The binding site on this YdeI/OmpD-associated family protein, from an unclassified Chryseobacterium, poses a problem of mixed chemistry. Its helices expose a few aliphatic side chains among carboxylates, amides and lysines, so a binder must cover nonpolar surface without burying polar groups unpartnered.

Target sequence: GVTLKKAAPTKTEIAVPDEFQNVLDLNKKALDIFQNASPSFRKEYINWIMEAKTETTRNKRMEQAIEWISEGKGRNWKYEKKK

Starting antibody Fv: VH: EVKLHQSGAELVNPGASVKISCKAPGYSYLTLNIEWVKQRPGHGLEWIGEINTRSGKTNYNEKFKDKATFTADTSSNTAYMQLSSLTSDDSAVYYCAKSALAYWGQGTTVTVSS VL: DIELTQSPSSMYASLGERVTITCKASQDIDKFLNWFQQKPGKSPKTLIYHASKLFDGVPSRFSGSGSGQDYSLIISSLEFEDMGIYYCLQYYDTPWTFGGGTKLELK

A model of the two together, with the target as the first chain:
Amino acid sequence: GVTLKKAAPTKTEIAVPDEFQNVLDLNKKALDIFQNASPSFRKEYINWIMEAKTETTRNKRMEQAIEWISEGKGRNWKYEKKK
Amino acid sequence: EVKLHQSGAELVNPGASVKISCKAPGYSYLTLNIEWVKQRPGHGLEWIGEINTRSGKTNYNEKFKDKATFTADTSSNTAYMQLSSLTSDDSAVYYCAKSALAYWGQGTTVTVSS
Amino acid sequence: DIELTQSPSSMYASLGERVTITCKASQDIDKFLNWFQQKPGKSPKTLIYHASKLFDGVPSRFSGSGSGQDYSLIISSLEFEDMGIYYCLQYYDTPWTFGGGTKLELK
Repeated sequence: GVTLKKAAPTKTEIAVPDEFQNVLDLNKKALDIFQNASPSFRKEYINWIMEAKTETTRNKRMEQAIEWISEGKGRNWKYEKKK
Repeated sequence: EVKLHQSGAELVNPGASVKISCKAPGYSYLTLNIEWVKQRPGHGLEWIGEINTRSGKTNYNEKFKDKATFTADTSSNTAYMQLSSLTSDDSAVYYCAKSALAYWGQGTTVTVSS
Repeated sequence: DIELTQSPSSMYASLGERVTITCKASQDIDKFLNWFQQKPGKSPKTLIYHASKLFDGVPSRFSGSGSGQDYSLIISSLEFEDMGIYYCLQYYDTPWTFGGGTKLELK
């Protein structure tokens, strides 16, 4: 798909869902790390959260994201050595 | 909605210790930290510190580091604060809270008898 | 420690009046500031978080603004149920600290 995203790299910013932004706004350490991280770091977490099929799963993913982000860990940190 | 439930009021002797519990739902909050706050009648609010209920990591306000001890039981999603060597200055309402104090428990009144 | 200075410490206001309460931090706290209301015998209730975001279930007559060191809570049209004590909190850095409170009474 041409693009669907034929636009310049500046379009690679993915909007943070309001629900996740509200959580980040209540956790300064995670917010600071998330804002200063790479676009791919942010995109991986946003996609993972948005892929949840139920609200319960989405809330659990947001909780886990805050914990891992606060430790500087990407979404797939546990599996990086294996790949 | 988030509901934090604290243990009941305590009447204790000077020099004793008291342990306050705070039970949180295991799924509904976006951080794992439980915050503890003190309020004396007619006084303001003071942050005592926090505990991460999964890791057990604590961060104490220096003012309270020799007064308060935090523990947690992850299997029951319950956090505890023990107050030691109680004096009349420790008579207060103590709150637990989550998410930068966005969600509050109902409070636990501790009264240190004279 | 970061100090928060609330003003006024107490005030009287009439129904329908616009009320402004201020909170000044001793340093830049980058909008990591919440506002609470506490009624007698009750736990604090969150009104505003992150300087300007309205907490779920809070009436829209409440709003917050500010940045840097200077923050305000505004009640656009005072209702009888708005009486109580208002507190600000910074969570920019530990220890987290509160303002001294503002007692709001109906005239």

Numbering is sequential along each chain; binder residues are labelled VH or VL, and unlabelled residues are the target's. All structures and effects on binding are computed rather than measured, and may be mistaken. Each step is compared with the working design, the best so far.

## Step 1: VL F32D+K53L+Y91H

VL F32 lies against K28 and L31, VL K53 bonds with N22 and D25, and VL Y91 covers L26 while hydrogen-bonding to the D25 backbone. Replacing all three is predicted to be severely damaging. No reliable complex emerges, perhaps because aromatic packing and polar bonds are sacrificed together.

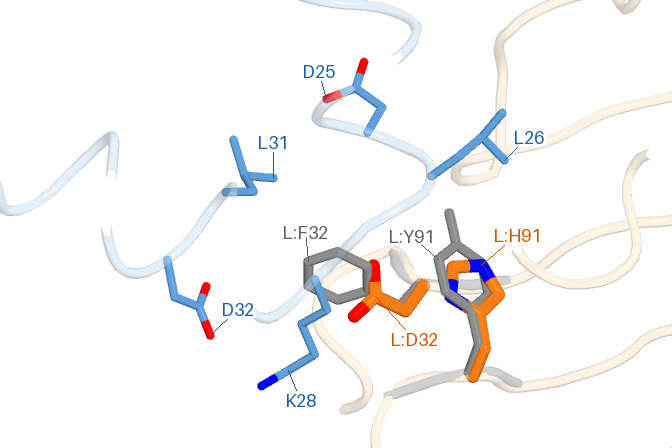
VL F32D+Y91H is overlaid on the earlier pose near D25, L26, K28 and L31, with old side chains gray, new ones orange and target residues blue. Here and below, any dashes link polar atoms that lie close in one sampled model; the description keeps to bonds found in a majority of the models.

## Step 2: VH R54K + VL Y91I

VH R54 forms a salt bridge with E67, and VL Y91 engages D25 and L26. The prediction is highly damaging, with the binding mode unresolved. Lysine keeps the charge, so losing the tyrosine ring and hydroxyl is the likelier cause.

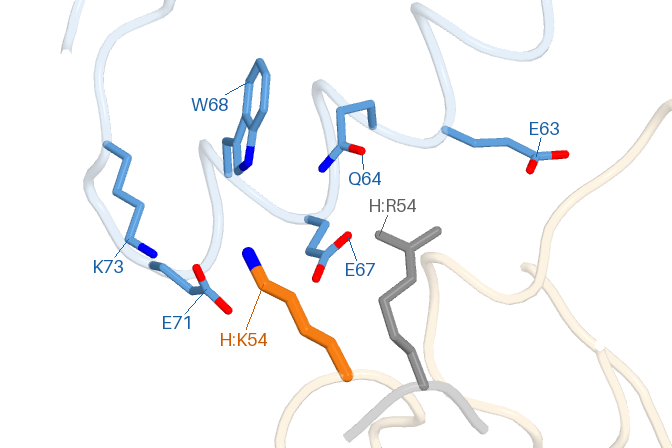
VH R54K is shown near E63, Q64, E67 and E71.

## Step 3: VH N52G

VH N52, in CDR-H2, has no persistent target contact. Glycine is predicted to be tolerated, with no clear gain, and is not kept. It makes no contact either, although VH L32 gains I66 and VH L30 loses V23, changes that may offset each other.

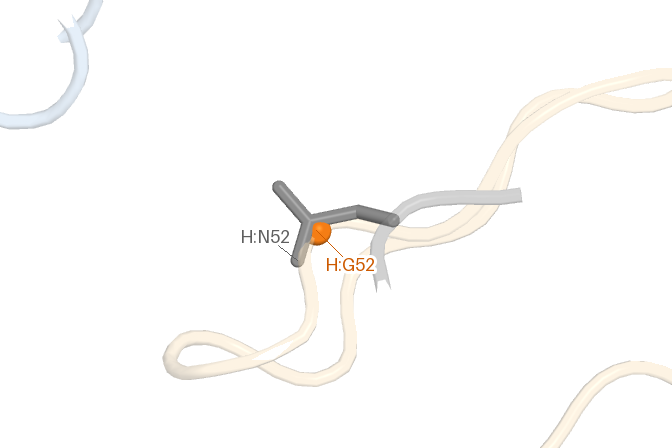
VH N52G appears with no target residue close enough to draw.

## Step 4: VH R54K + VL H50I

VH R54 pairs with E67, while VL H50 rests on D25. These substitutions are predicted to be tolerated but essentially neutral, so the starting design stays. VH K54 keeps the salt bridge and hydrogen-bonds to Q64, VL I50 still meets D25, and VH L30 leaves V23. This tolerance points further to VL Y91I as the liability in step 2.

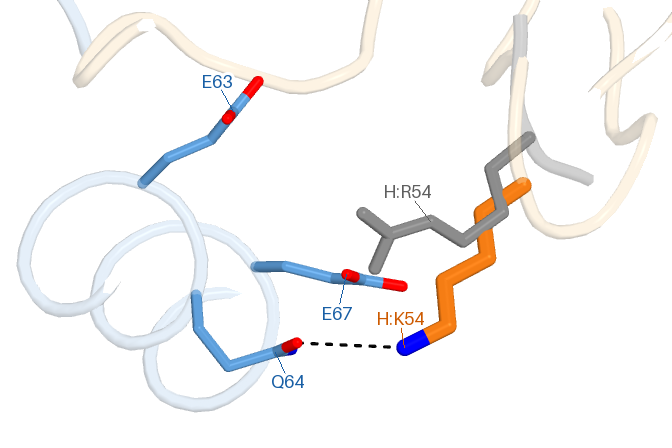
VH R54K is drawn with E63, Q64 and E67.

## Step 5: VH Y29I+S99R + VL Y91T

VH Y29 grazes E63, VH S99 contacts L26, and VL Y91 meets both L26 and D25. The combination is predicted to be very damaging. The antibody cannot be placed with confidence; arginine may crowd L26, and threonine probably lacks the tyrosine's reach.

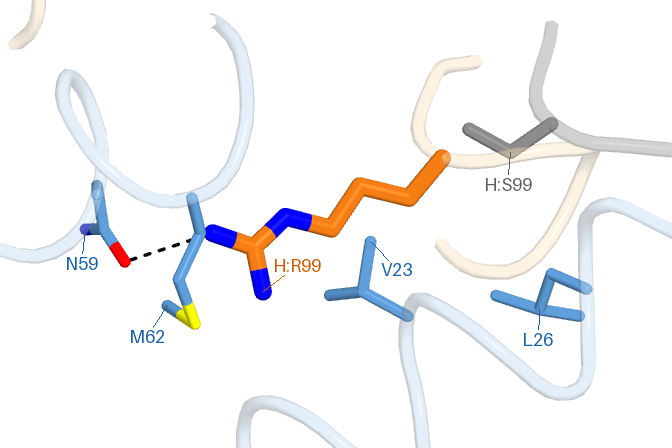
VH S99R is shown near V23, L26, N59 and M62.

## Step 6: VH R54G + VL K53R+Y92W

VH R54 and VL K53 form salt bridges with E67 and D25 respectively, and VL Y92 leans on K28. A strongly damaging effect is predicted. With no dependable structure, loss of the E67 pairing cannot be separated from possible crowding by the larger VL side chains.

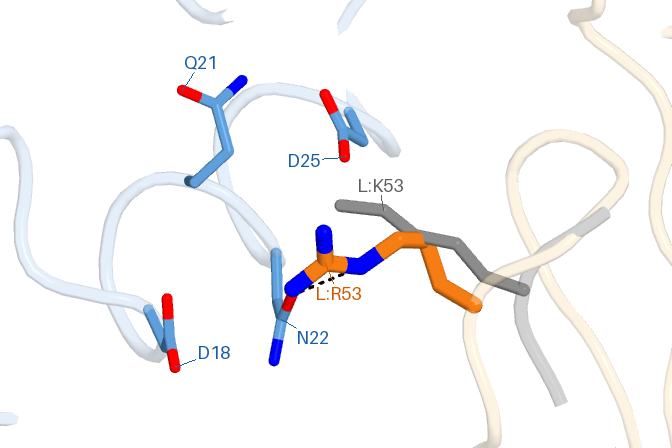
VL K53R appears beside D18, Q21, N22 and D25.

## Step 7: VL Y49Q+K53Q

Both residues hydrogen-bond to N22; framework residue VL Y49 also covers L26, and VL K53 pairs with D25. Two glutamines are predicted to be severely damaging. No convincing pose results, suggesting that amides cannot stand in for the ring and the charge together.

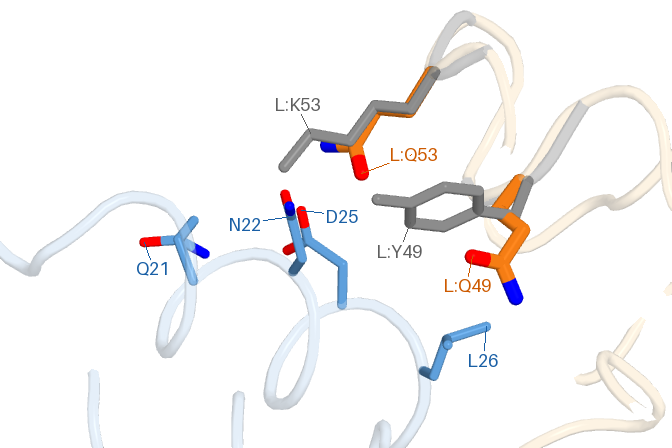
VL Y49Q+K53Q is overlaid on the earlier pose beside N22, D25 and L26.

## Step 8: VH T31G+T53P+R54S

VH T31 brushes N27 and E63, VH T53 has no stable contact, and VH R54 pairs with E67. This set is predicted to be advantageous and becomes the working design. VH S54 hydrogen-bonds to E67, VH G31 skims it, and VH P53 stays off the target. VH L32 gains I66 as VH L30 releases V23. Glycine and proline may reshape the loops favorably, though no substitution can be credited alone.

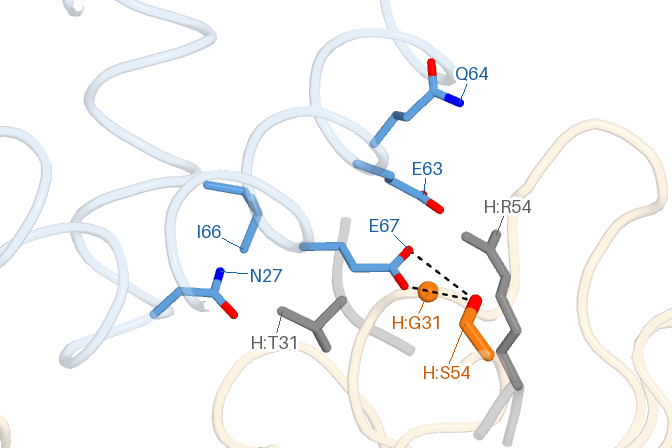
VH T31G+R54S is shown with N27, E63, I66 and E67.

## Step 9: VH S28P+S99T + VL F32Y

VH S28 lightly touches E63, VH S99 contacts L26, and VL F32 spans K28 and L31. The changes are predicted to be damaging and are dropped. VH P28 reaches K60, VH T99 retains L26, and VL Y32 trades L31 for a hydrogen bond to D32, while VH L32 shifts from E63 to E67. The lost packing may outweigh the gains, but the contacts give no clear explanation.

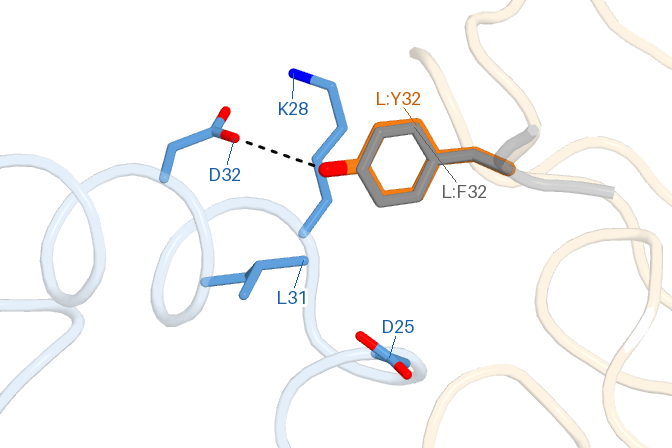
VL F32Y is drawn with D25, K28, L31 and D32.

## Step 10: VH L32H+N33P

In CDR-H1, VH L32 sits against E63 and I66, and VH N33 lacks a lasting contact. The pair is predicted to be advantageous and is carried forward. VH H32 keeps I66, adds L26 and N27, and hydrogen-bonds to E63. VH P33 grazes N27, and VH L30 gains E63 and Q64. Histidine plausibly suits this mixed surface because its ring both packs and hydrogen-bonds, while proline may help position it.

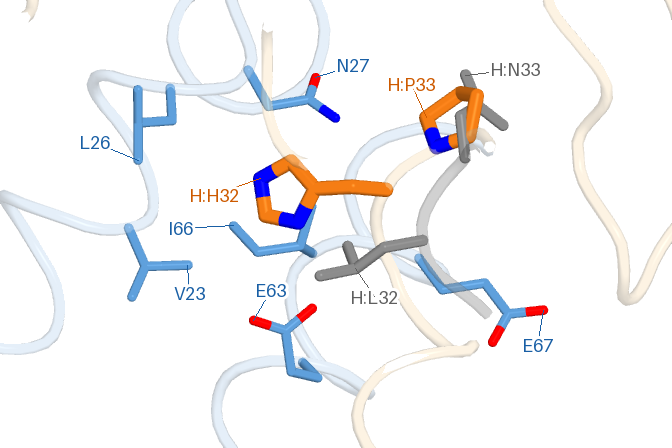
VH L32H+N33P appears with L26, N27, E63 and I66.

## Step 11: VH H32W + VL K53Q

VH H32 contacts L26, N27, E63 and I66, while VL K53 bonds with N22 and D25. Replacing both is predicted to be highly damaging. No trustworthy pose remains; tryptophan may be too bulky, and glutamine cannot form a salt bridge.

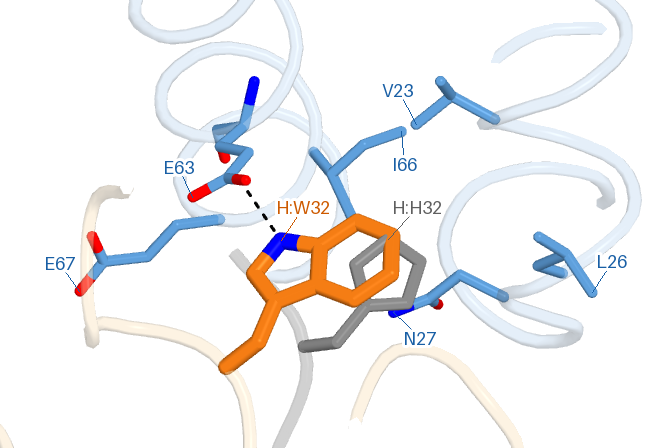
VH H32W is shown among V23, L26, N27, E63 and I66.

## Step 12: VH G31V+H32W

VH G31 lies at the edge of contact with N27, E63, I66 and E67, beside VH H32 and its bond to E63. The predicted effect is severely damaging. VH V31 presses on E63, Q64 and E67, and VH W32 meets V23, E63 and I66 but loses L26, N27 and the hydrogen bond. VH Y27 and VH L30 also lose packing, suggesting that the added bulk displaces the loop.

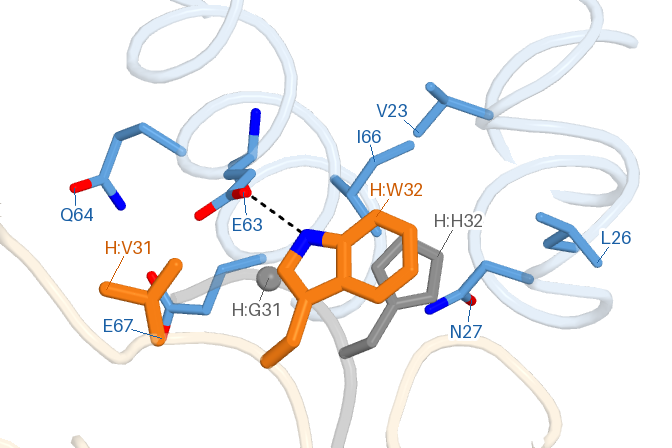
VH G31V+H32W is drawn with V23, E63, Q64, I66 and E67.

## Step 13: VH Y27L + VL K53E

VH Y27 rests on K60, and VL K53 engages N22 and D25. Together the substitutions are predicted to be very damaging. VH L27 loses steady contact, VL E53 puts a negative charge beside D25, and VH H32 loses its bond to E63. Charge repulsion and reduced packing probably both contribute.

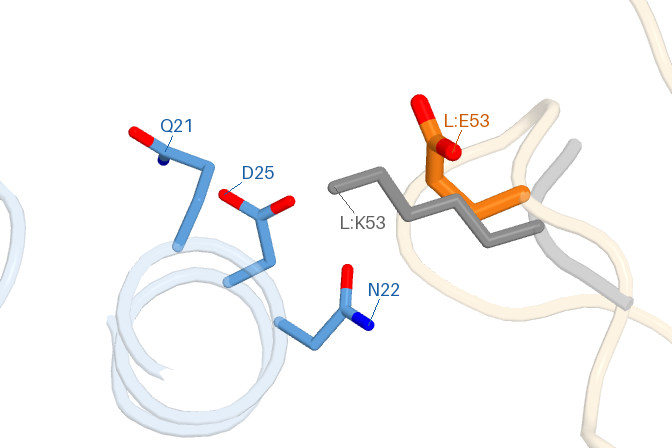
VL K53E appears beside Q21, N22 and D25.

## Step 14: VH N52G

VH N52 still makes no sustained target contact, but now neighbors VH P53 and VH S54. Here glycine is predicted to be advantageous, and it joins the working design. VH G52 itself stays off the target, yet VH L30 gains K60 and VH H32 adds a backbone hydrogen bond to E63. The contrast with step 3 suggests an indirect effect, with glycine letting the altered loops settle.

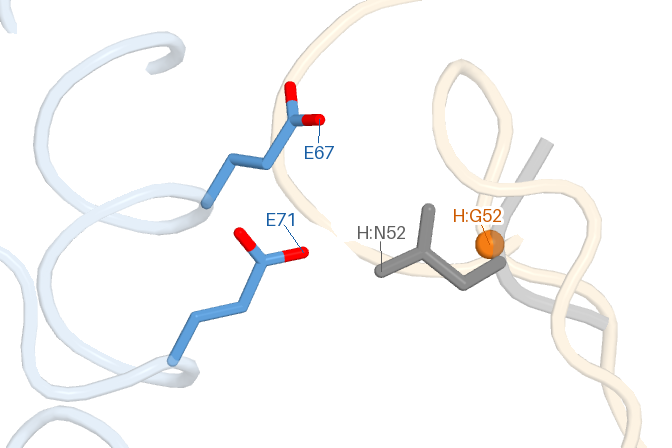
VH N52G is shown near E67 and E71.

## Step 15: VH H32K + VL K53N

VH H32 now bonds to E63 and the V23 backbone while lying against L26, N27 and I66; VL K53 holds N22 and D25. Changing the two is predicted to be strongly damaging. The complex is not reliably modelled. Lysine probably cannot reproduce the ring's fit despite the nearby acid, and asparagine is short and uncharged.

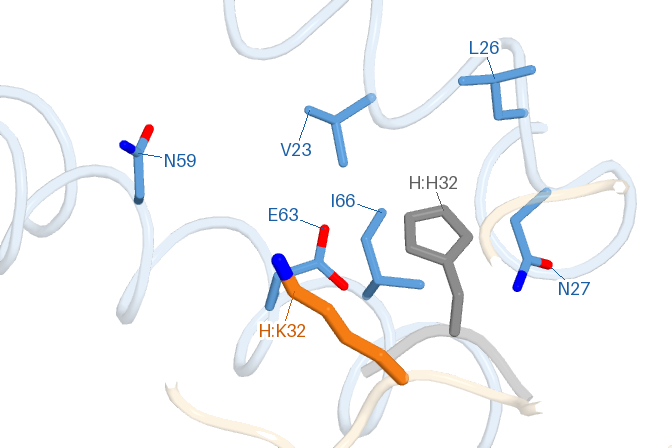
VH H32K is overlaid on the earlier pose among V23, L26, N27, E63 and I66.

## Step 16: VH K98L + VL F32I+Y49F

VH K98 just reaches E63, VL F32 covers K28 and L31, and VL Y49 contacts L26 and hydrogen-bonds to N22. The prediction is severely damaging, so the working design stands. VH L98 has no steady contact, VL I32 loses L31, and VL F49 keeps its packing without the hydrogen bond. VH H32 also loses V23 and N27, and VH L30 loses K60, so the cost seems spread across both chains.

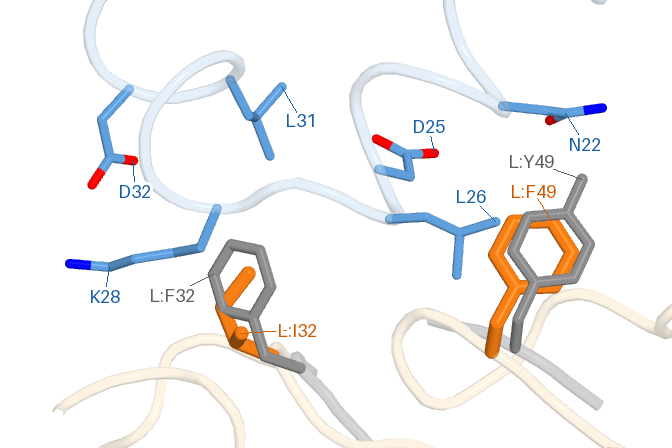
VL F32I+Y49F is drawn with N22, D25, L26, K28 and L31.

## What the predictions favor

The best design carries VH T31G+L32H+N33P+N52G+T53P+R54S with VL unchanged. It is predicted to bind far better than the start, with moderate confidence in the modelled interface.

Final sequence: VH: EVKLHQSGAELVNPGASVKISCKAPGYSYLGHPIEWVKQRPGHGLEWIGEIGPSSGKTNYNEKFKDKATFTADTSSNTAYMQLSSLTSDDSAVYYCAKSALAYWGQGTTVTVSS VL: DIELTQSPSSMYASLGERVTITCKASQDIDKFLNWFQQKPGKSPKTLIYHASKLFDGVPSRFSGSGSGQDYSLIISSLEFEDMGIYYCLQYYDTPWTFGGGTKLELK

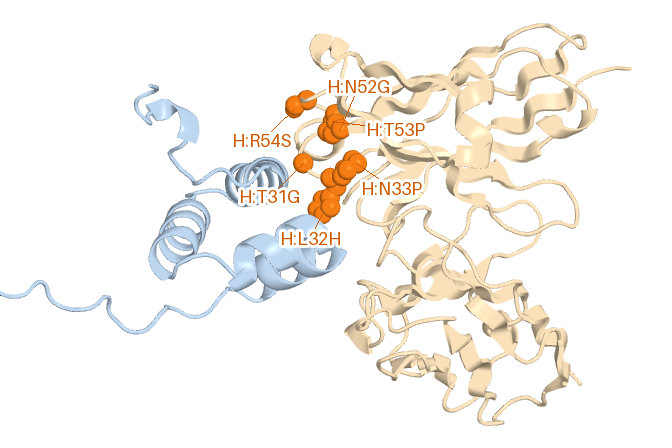
The final complex shows the target in pale blue, the binder in pale orange and the substituted side chains as orange spheres.

The predictions favor enclosing L26 with VL Y49, VL Y91 and the small CDR-H3 residues VH S99, VH A100 and VH A102, with the tyrosines also hydrogen-bonding to N22 and the D25 backbone. VL K53 supplies positive charge to D25, VL F32 covers K28 and L31, and VL Y92 adds packing on K28. Every variant altering these VL residues fares worse, although none changes one alone.

In VH, they favor a compact, hydrogen-bonding ring at position 32, an aromatic VH Y27 against N59 and K60, and a hydrogen-bond donor at position 54 for E67, which need not be charged. Glycines and prolines nearby appear to support this fit, depending on context. The predictions argue against added bulk at VH 31 and 32, negative charge facing D25, and removing the rings or hydroxyls of the tyrosines around L26.